# Tuning a nanobody against the UPF0235 protein CMH53_03495

Target, from a Myxococcales bacterium: MDLNDQWACVRPSAEGVVVSIRLQPNARRSGVKGFWQQSIRIAVGAPPIEGRANTALLSWLSTQLDVPKNEIRWVRGQHSRDKRLWLPISQRVFIERIRSLLGS

Starting nanobody (VHH): EVQLVESGGGLVQTGGSLRLSCTASGSNFRLYNMGWYRQVPGTQYELVAGIFYDGDTLYEDSVKGRFTISRDNAKNTLYLQMNSLKPEDTGMYYCAGNEYNSPKYSWGQGTQVTVSS

Computed backbone of the complex, before any changes:
């Protein structure tokens, strides 16, 4: 209950998690920028043109969370900065990794 | 924890302007993502405008071009300039925010905006 209340950006779903992301394209460096509403704010270096920001986001997530890129699924928001993705990791693992990234 | 107090609401005619203020106390205001939310009776709260701690902004489509969010970190104050007001902008306006690395939100008590036709 407390994790769901404080970490509304990540919810268990179908042996993984659905993650709500607010994407910030055109950043100097890719990284976690913190929380916004019910989302985790993530910056990527790519422009929001022809799916480039989406590709950068998926690649960054794959690297940082140790998840194969081809196992990440779009739930919604492919054409929006407000995105939902499904990832094949537990909620606890996701939270631990994001906390580490915010602390670095 | 931050305490937030809104002001500047009131009654205004269609086409008029209002400027809302939100003063924060007991906080690292400059590290907060801030937003203005409104509730029309019988509806859910909706984000009207947001400003991130690093200065980036966003707006609800229905207010783009008419409303401007800004902040003065030296005065711990968030602003919403509302121009070209319409009756559908009527509602209770709240400021709210979270320190960028925390999912915990602080909310003000609200200020009423009423736009007469």
């Amino acid at each position: 209950m407390d994790l769901n209340d404080q970490w509304a950006c990540v919810r268990p779903s179908a042996e993984g998690v659905v993650v709500s992301i607010r994407l910030q394209p055109n950043a100097r460096r890719s990284g976690v920028k913190g929380f916004w509403q019910q989302s985790i704010r993530i910056a990527v270096g790519a422009p929001p043109i022809e799916g480039r920001a989406n590709t950068a986001l998926l690649s960054w997530l794959s690297t940082q969370l140790d998840v194969p890129k081809n196992e990440i699924r779009w739930v919604r928001g492919q054409h929006s900065r407000d995105k939902r993705l499904w990832l094949p990791i537990s909620q606890r693992v996701f939270i631990e990794r994001i906390r580490s990234l915010l602390g670095s | 924890e931050v305490q937030l107090v809104e002001s500047g609401g009131g009654l205004v005619q269609t086409g008029g302007s209002l400027r809302l203020s939100c003063t924060a106390s007991g906080s690292n205001f400059r590290l907060y993502n801030m937003g203005w939310y409104r509730q029309v009776p019988g509806t859910q709260y909706e984000l009207v405008a947001g400003i991130f701690y690093d200065g980036d902004t966003l707006y609800e489509d229905s207010v783009k071009g008419r409303f401007t969010i800004s902040r003065d970190n030296a005065k711990n104050t968030l602003y919403l300039q509302m121009n070209s007001l319409k009756p559908e902008d009527t509602g209770m306006y709240y400021c709210a925010g979270n320190e960028y690395n925390s999912p915990k939100y602080s909310w003000g008590q609200g200020t009423q905006v009423t736009v007469s036709s």

The site centers on target strand residues K33 to W36 and the loop at Q37 and Q38. Nearby lie R22, Q24 and R41 on strands, R81 in a loop, and Q6 and L102 in helices.

In the starting nanobody, N33, N98 and the backbone of Y100 hydrogen-bond to the main chain of target F35. Binder N33, L47, F52 and L58 gather around target W36, while binder D54 pairs with target K33 and R41. Numbering is sequential along each chain, with no antibody scheme.

The structures and the effects on binding all come from prediction, with nothing measured at the bench. Each step changes the nanobody and is compared with the parent, the best design so far.

## Along the target's F35 and W36

Step 1, N33->Q + F52->W, is predicted to be very harmful. In the parent, N33 bonds to the target's F35 backbone and F52 lies against target W36 and R41. Both replacements are larger and may crowd this area, but the model cannot place the variant reliably, so the cause is uncertain.

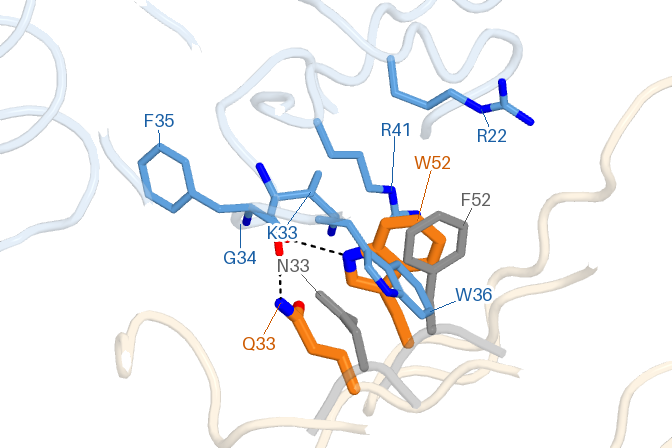
N33->Q and F52->W near target F35, W36 and R41, with old side chains gray, new ones orange and target residues blue. Throughout, dashed lines are the polar contacts of just the one model drawn; the discussion ignores those that don't recur across predictions.

Step 2, N98->L + Y100->S, is also far less likely to bind, by the model, and yields no trustworthy complex. Leucine's side chain cannot replace the hydrogen bond from N98 to the target's F35 backbone. Serine could in principle keep Y100's main-chain bond, though the missing ring may have helped hold the loop.

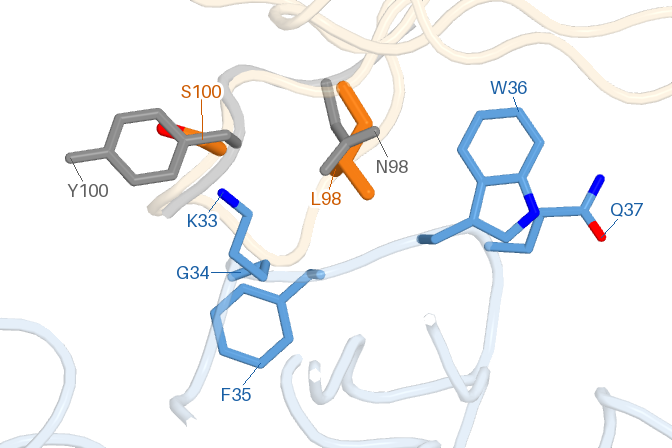
N98->L and Y100->S, laid onto the parent's pose, near target G34, F35 and W36.

Step 3, N101->T, is computed to be favorable and becomes the parent. Either residue only grazes target F35 and L102, so the contacts don't explain the gain. Threonine's branched side chain might steady CDR3.

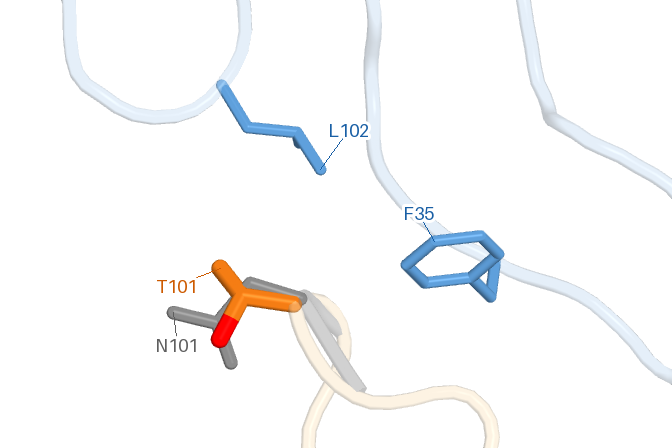
N101->T beside target F35 and L102.

## CDR2 and the neighboring CDR3 loop

Step 4, L58->E, is computed to be strongly unfavorable. Like leucine, the glutamate rests on target W36, and it adds a hydrogen bond there and a salt bridge to target R22. Elsewhere some packing appears, but binder Y37 loses its hydrogen bond to target Q37. Burying a charge has a cost, which the new pairing may not repay in this parent.

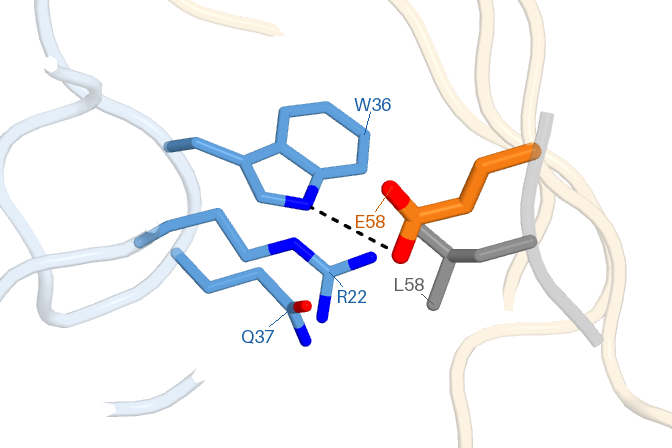
L58->E with target R22, W36 and Q37.

Step 5, N28->I + D56->E + T101->N, is predicted to be harmful. Position 28 makes no lasting contact either way. E56 keeps D56's salt bridge to target R41 and also reaches target Q24. Undoing step 3 is a plausible cause of the drop, though the other changes may contribute.

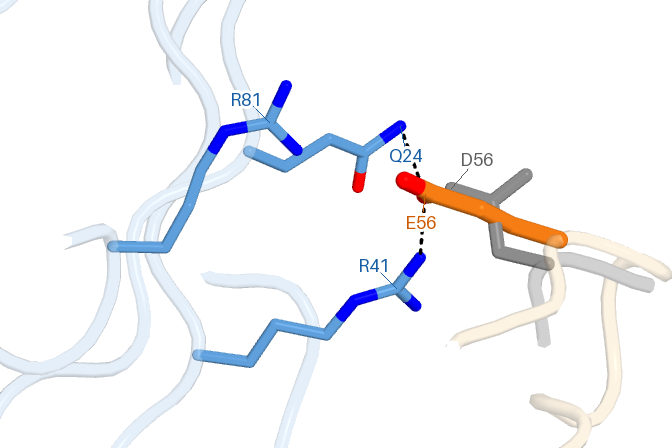
D56->E with target Q24, R41 and R81.

In step 6, F52->M + T101->M + S102->V leaves the nanobody much less likely to bind, by the model. M52 still covers target W36 and R41, M101 leans on target K33 and L102, and V102 stays marginal. Binder D54, however, loses its salt bridge to target K33, and P103 slips from target Q6 toward W7. Flexible methionines may define the fit less well, but no change is isolated.

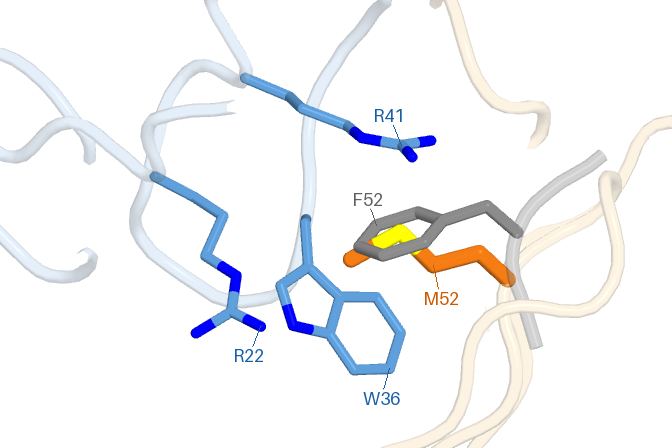
F52->M with target R22, W36 and R41.

Step 7, D56->Y + P103->I, is predicted to be helpful and is carried forward. Y56 gives up aspartate's salt bridge to target R41, instead lying against target Q24 and hydrogen-bonding to the target's N26 backbone. I103 keeps proline's contacts with target Q6 and F35 and extends to M1.

Binder T101 also gains a backbone hydrogen bond to target Q6, perhaps because removing proline lets the loop adjust. D54's link to target K33 goes again, so that loss can be tolerated. Broader packing may explain the gain, with credit belonging to the pair.

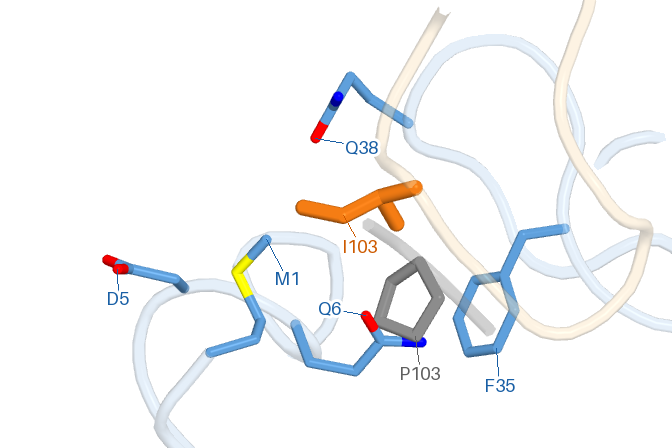
P103->I with target M1, Q6 and F35.

Step 8, F52->L + D54->S, is computed to be very unfavorable, with no dependable pose. Leucine offers less surface to target W36 and R41, and serine cannot keep D54's salt bridge to R41. With D56 already gone, the arginine loses its remaining acidic partner, which may be the larger problem.

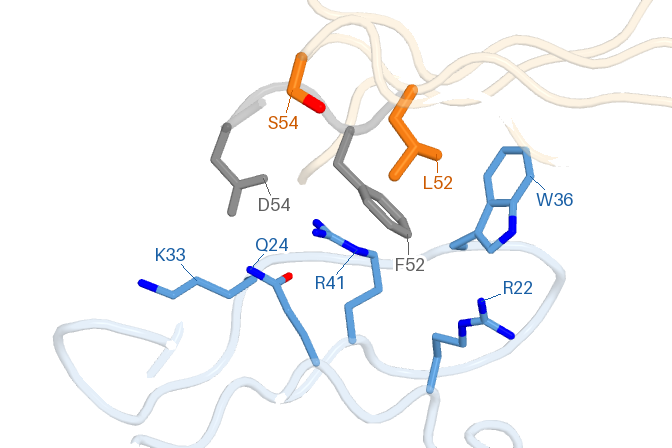
F52->L and D54->S near target K33, W36 and R41.

For step 9, N98->D + Y100->K, the prediction is again very harmful, and the complex is too uncertain to read. Aspartate has asparagine's shape but lacks its amide hydrogen-bond donor, which may matter at the target's F35 backbone. Lysine puts a charge where Y100 now rests on the target's hydrophobic L102.

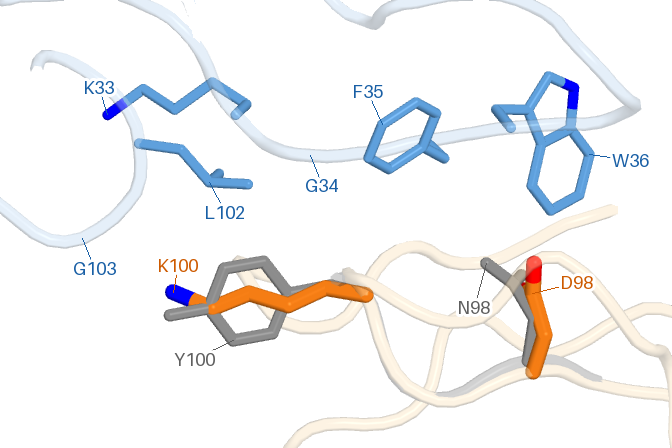
N98->D and Y100->K, laid onto the parent's pose, near target F35, W36 and L102.

Step 10, L58->I + T101->R + S102->T, is much less likely to bind, by the model. I58 keeps target W36 and adds R22, while T102 remains peripheral. R101 preserves the backbone bond to target Q6 but loses threonine's packing on target L102, and binder Y56 lets go of target N26. Arginine may suit that greasy spot poorly, though the changes can't be separated.

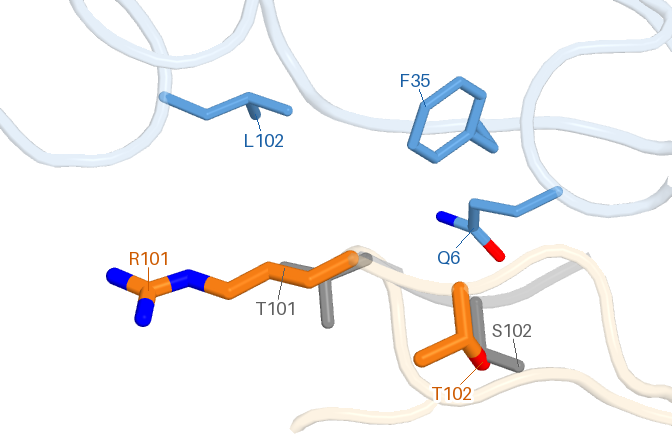
T101->R and S102->T with target Q6, F35 and L102.

Step 11 tries L58->E on the current parent, and it is computed to be strongly unfavorable here too. E58 forms salt bridges with target R22 and R81 but abandons target W36. Binder Y56 switches its hydrogen bond from target N26 to R81, and I103 comes off target F35. The charge pairing seems to come at the expense of the aromatic center of the site.

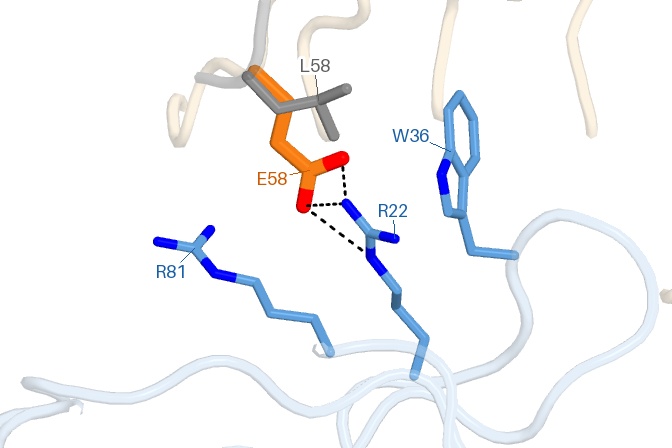
L58->E with target R22, W36 and R81.

Step 12, N98->E + T101->G, is predicted to be highly harmful, and the model finds no convincing arrangement. Glutamate is longer than N98 and lacks its donor for the target's F35 backbone. Glycine removes the side chain resting on target L102 and probably loosens CDR3.

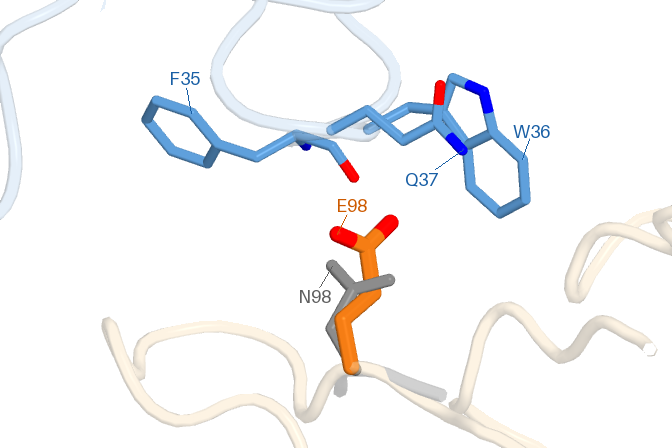
N98->E, laid onto the parent's pose, near target F35, W36 and Q37.

## Around the target's W36, Q24 and Q38

Step 13, F52->L + L58->E + Y105->E, is more likely to bind, by the model, and takes over as parent. L52 keeps phenylalanine's contacts with target W36 and R41. E58 now pairs with target R22 and R81 while also hydrogen-bonding to W36.

E105 gives up tyrosine's hold on target Q37 and only brushes Q38. Binder L47 now reaches Q37, and I103 gains packing on target C9 and a backbone bond to Q38, although Y56 loses its bond to target N26.

Since L58->E alone is predicted to be harmful, context evidently matters. The smaller L52 may make room for the glutamate, or removing Y105 may let CDR3 settle closer.

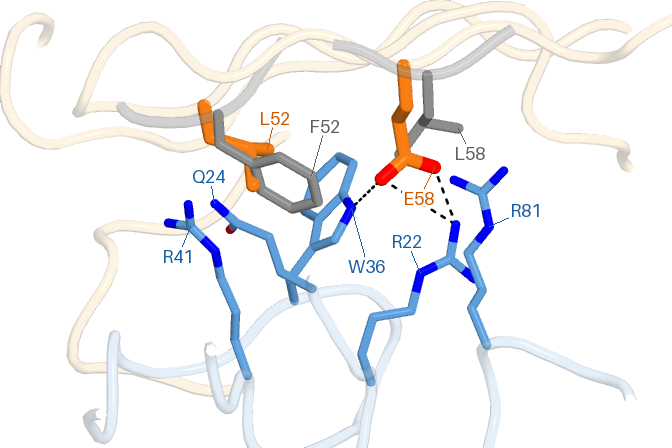
F52->L and L58->E with target R22, W36, R41 and R81.

Step 14, G50->R + Y56->A + I103->A, is computed to be severely unfavorable and has no reliable pose. G50 sits at the edge of target W36, where arginine may not fit. The alanines strip away the side chains that cover target Q24 and the patch around target Q6, C9, F35 and Q38.

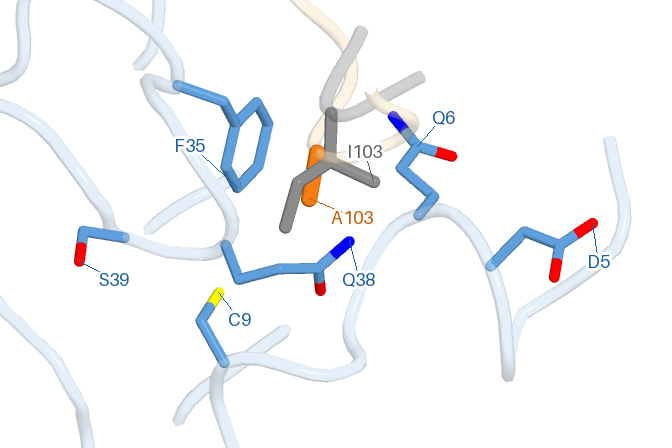
I103->A near target Q6, C9, F35 and Q38.

Step 15, Y56->V + I103->T, is predicted to be harmful. Valine hardly reaches target Q24. T103 keeps the backbone bonds to target Q6 and Q38, still touches F35 and adds a hydrogen bond to Q6, but loses isoleucine's packing on Q6, C9 and Q38. The extra polar bond apparently doesn't offset the surface lost across both positions.

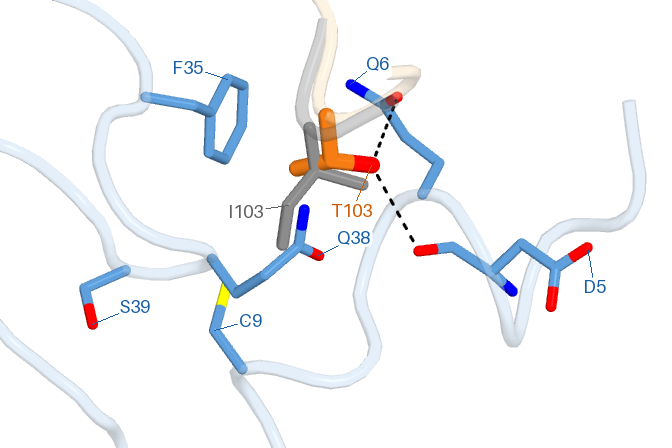
I103->T with target Q6, C9, F35 and Q38.

With D54->E + Y56->T, step 16 is less likely to bind, by the model. E54 maintains the salt bridge to target R41, whereas T56 leaves target Q24 and merely skims R41. The missing ring is a likely cause, though the longer acid could also cost something.

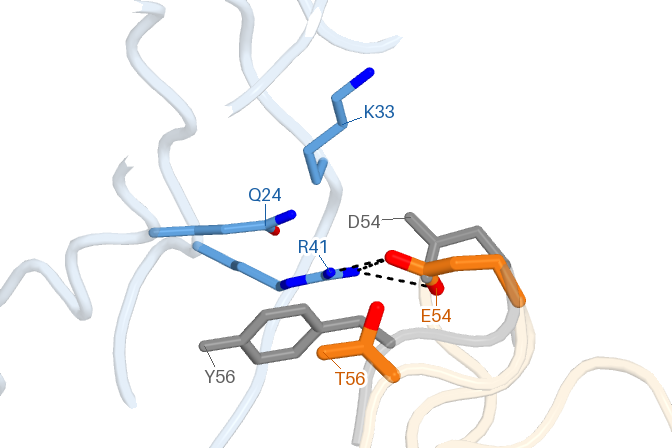
D54->E and Y56->T with target Q24, K33 and R41.

Step 17, Y56->F, is predicted to be harmless but brings no gain, so tyrosine stays. Phenylalanine lies against target Q24 just as tyrosine does, suggesting that the hydroxyl is dispensable in this parent.

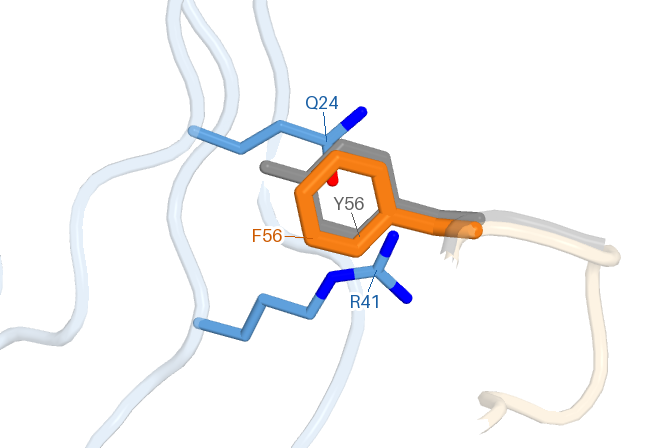
Y56->F with target Q24 and R41.

Step 18, G35->Y + L52->D, is computed to be unfavorable. Where glycine hardly touches target W36, Y35 presses against W36 and Q37 and bonds to the Q37 backbone. D52 stays on W36 but trades packing on target R41 for a salt bridge to target K33.

The neighbors rearrange: binder D54 swaps R41 for K33, E58 picks up R41 and packs against W36 without its hydrogen bond, and L47 leaves W36. Added bulk and charge seem to disturb the fit around the tryptophan.

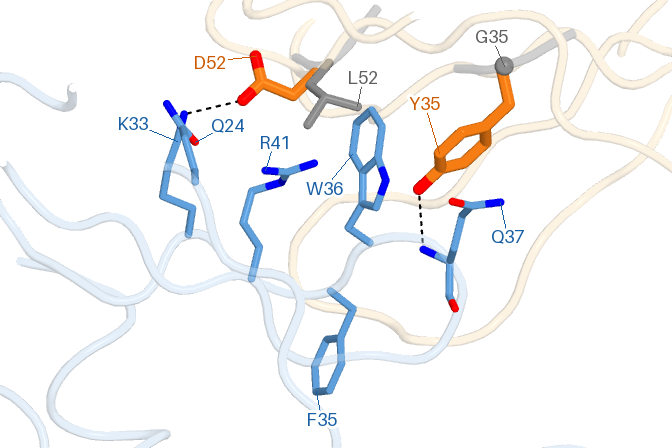
G35->Y and L52->D with target K33, W36, Q37 and R41.

## The whole interface

The best design is the one from step 13: EVQLVESGGGLVQTGGSLRLSCTASGSNFRLYNMGWYRQVPGTQYELVAGILYDGYTEYEDSVKGRFTISRDNAKNTLYLQMNSLKPEDTGMYYCAGNEYTSIKESWGQGTQVTVSS

It carries F52->L + D56->Y + L58->E + N101->T + P103->I + Y105->E. By the model, it is far more likely to bind than the start, and its interface is confidently predicted.

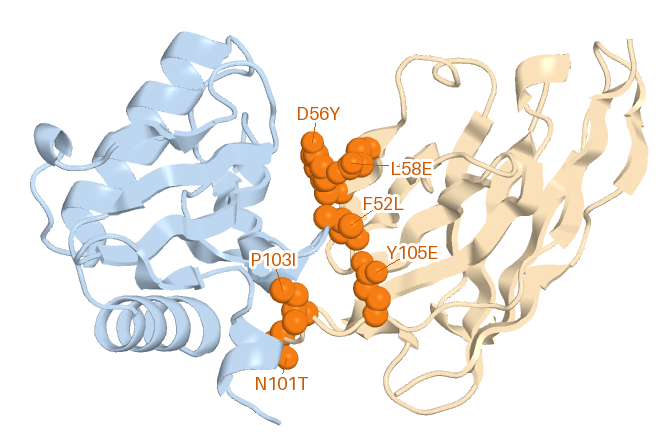
The final complex, target pale blue and binder pale orange, with side chains that differ from the start as orange spheres.

The predictions favor a binder that hydrogen-bonds to the target's F35 backbone through N33, N98 and the main chain of Y100, and to target Q37 through Y37. Every variant that alters N33 or N98 loses its pose, though always alongside another change. Target W36 appears to want close hydrophobic neighbors at binder 47 and 52, without added bulk at 35 or 50.

Around that center, the predictions favor aspartate at binder 54 for target R41, an aromatic ring at 56 for target Q24, threonine at 101 beside target L102, and isoleucine at 103 across target Q6, C9, F35 and Q38. Glutamate at 58 suits target R22 and R81, but is favored only together with L52 and E105. Avoid shrinking 56 or 103, putting charge at 52, 98 or 100, and accepting a new salt bridge that pulls the binder off the target's F35 and W36.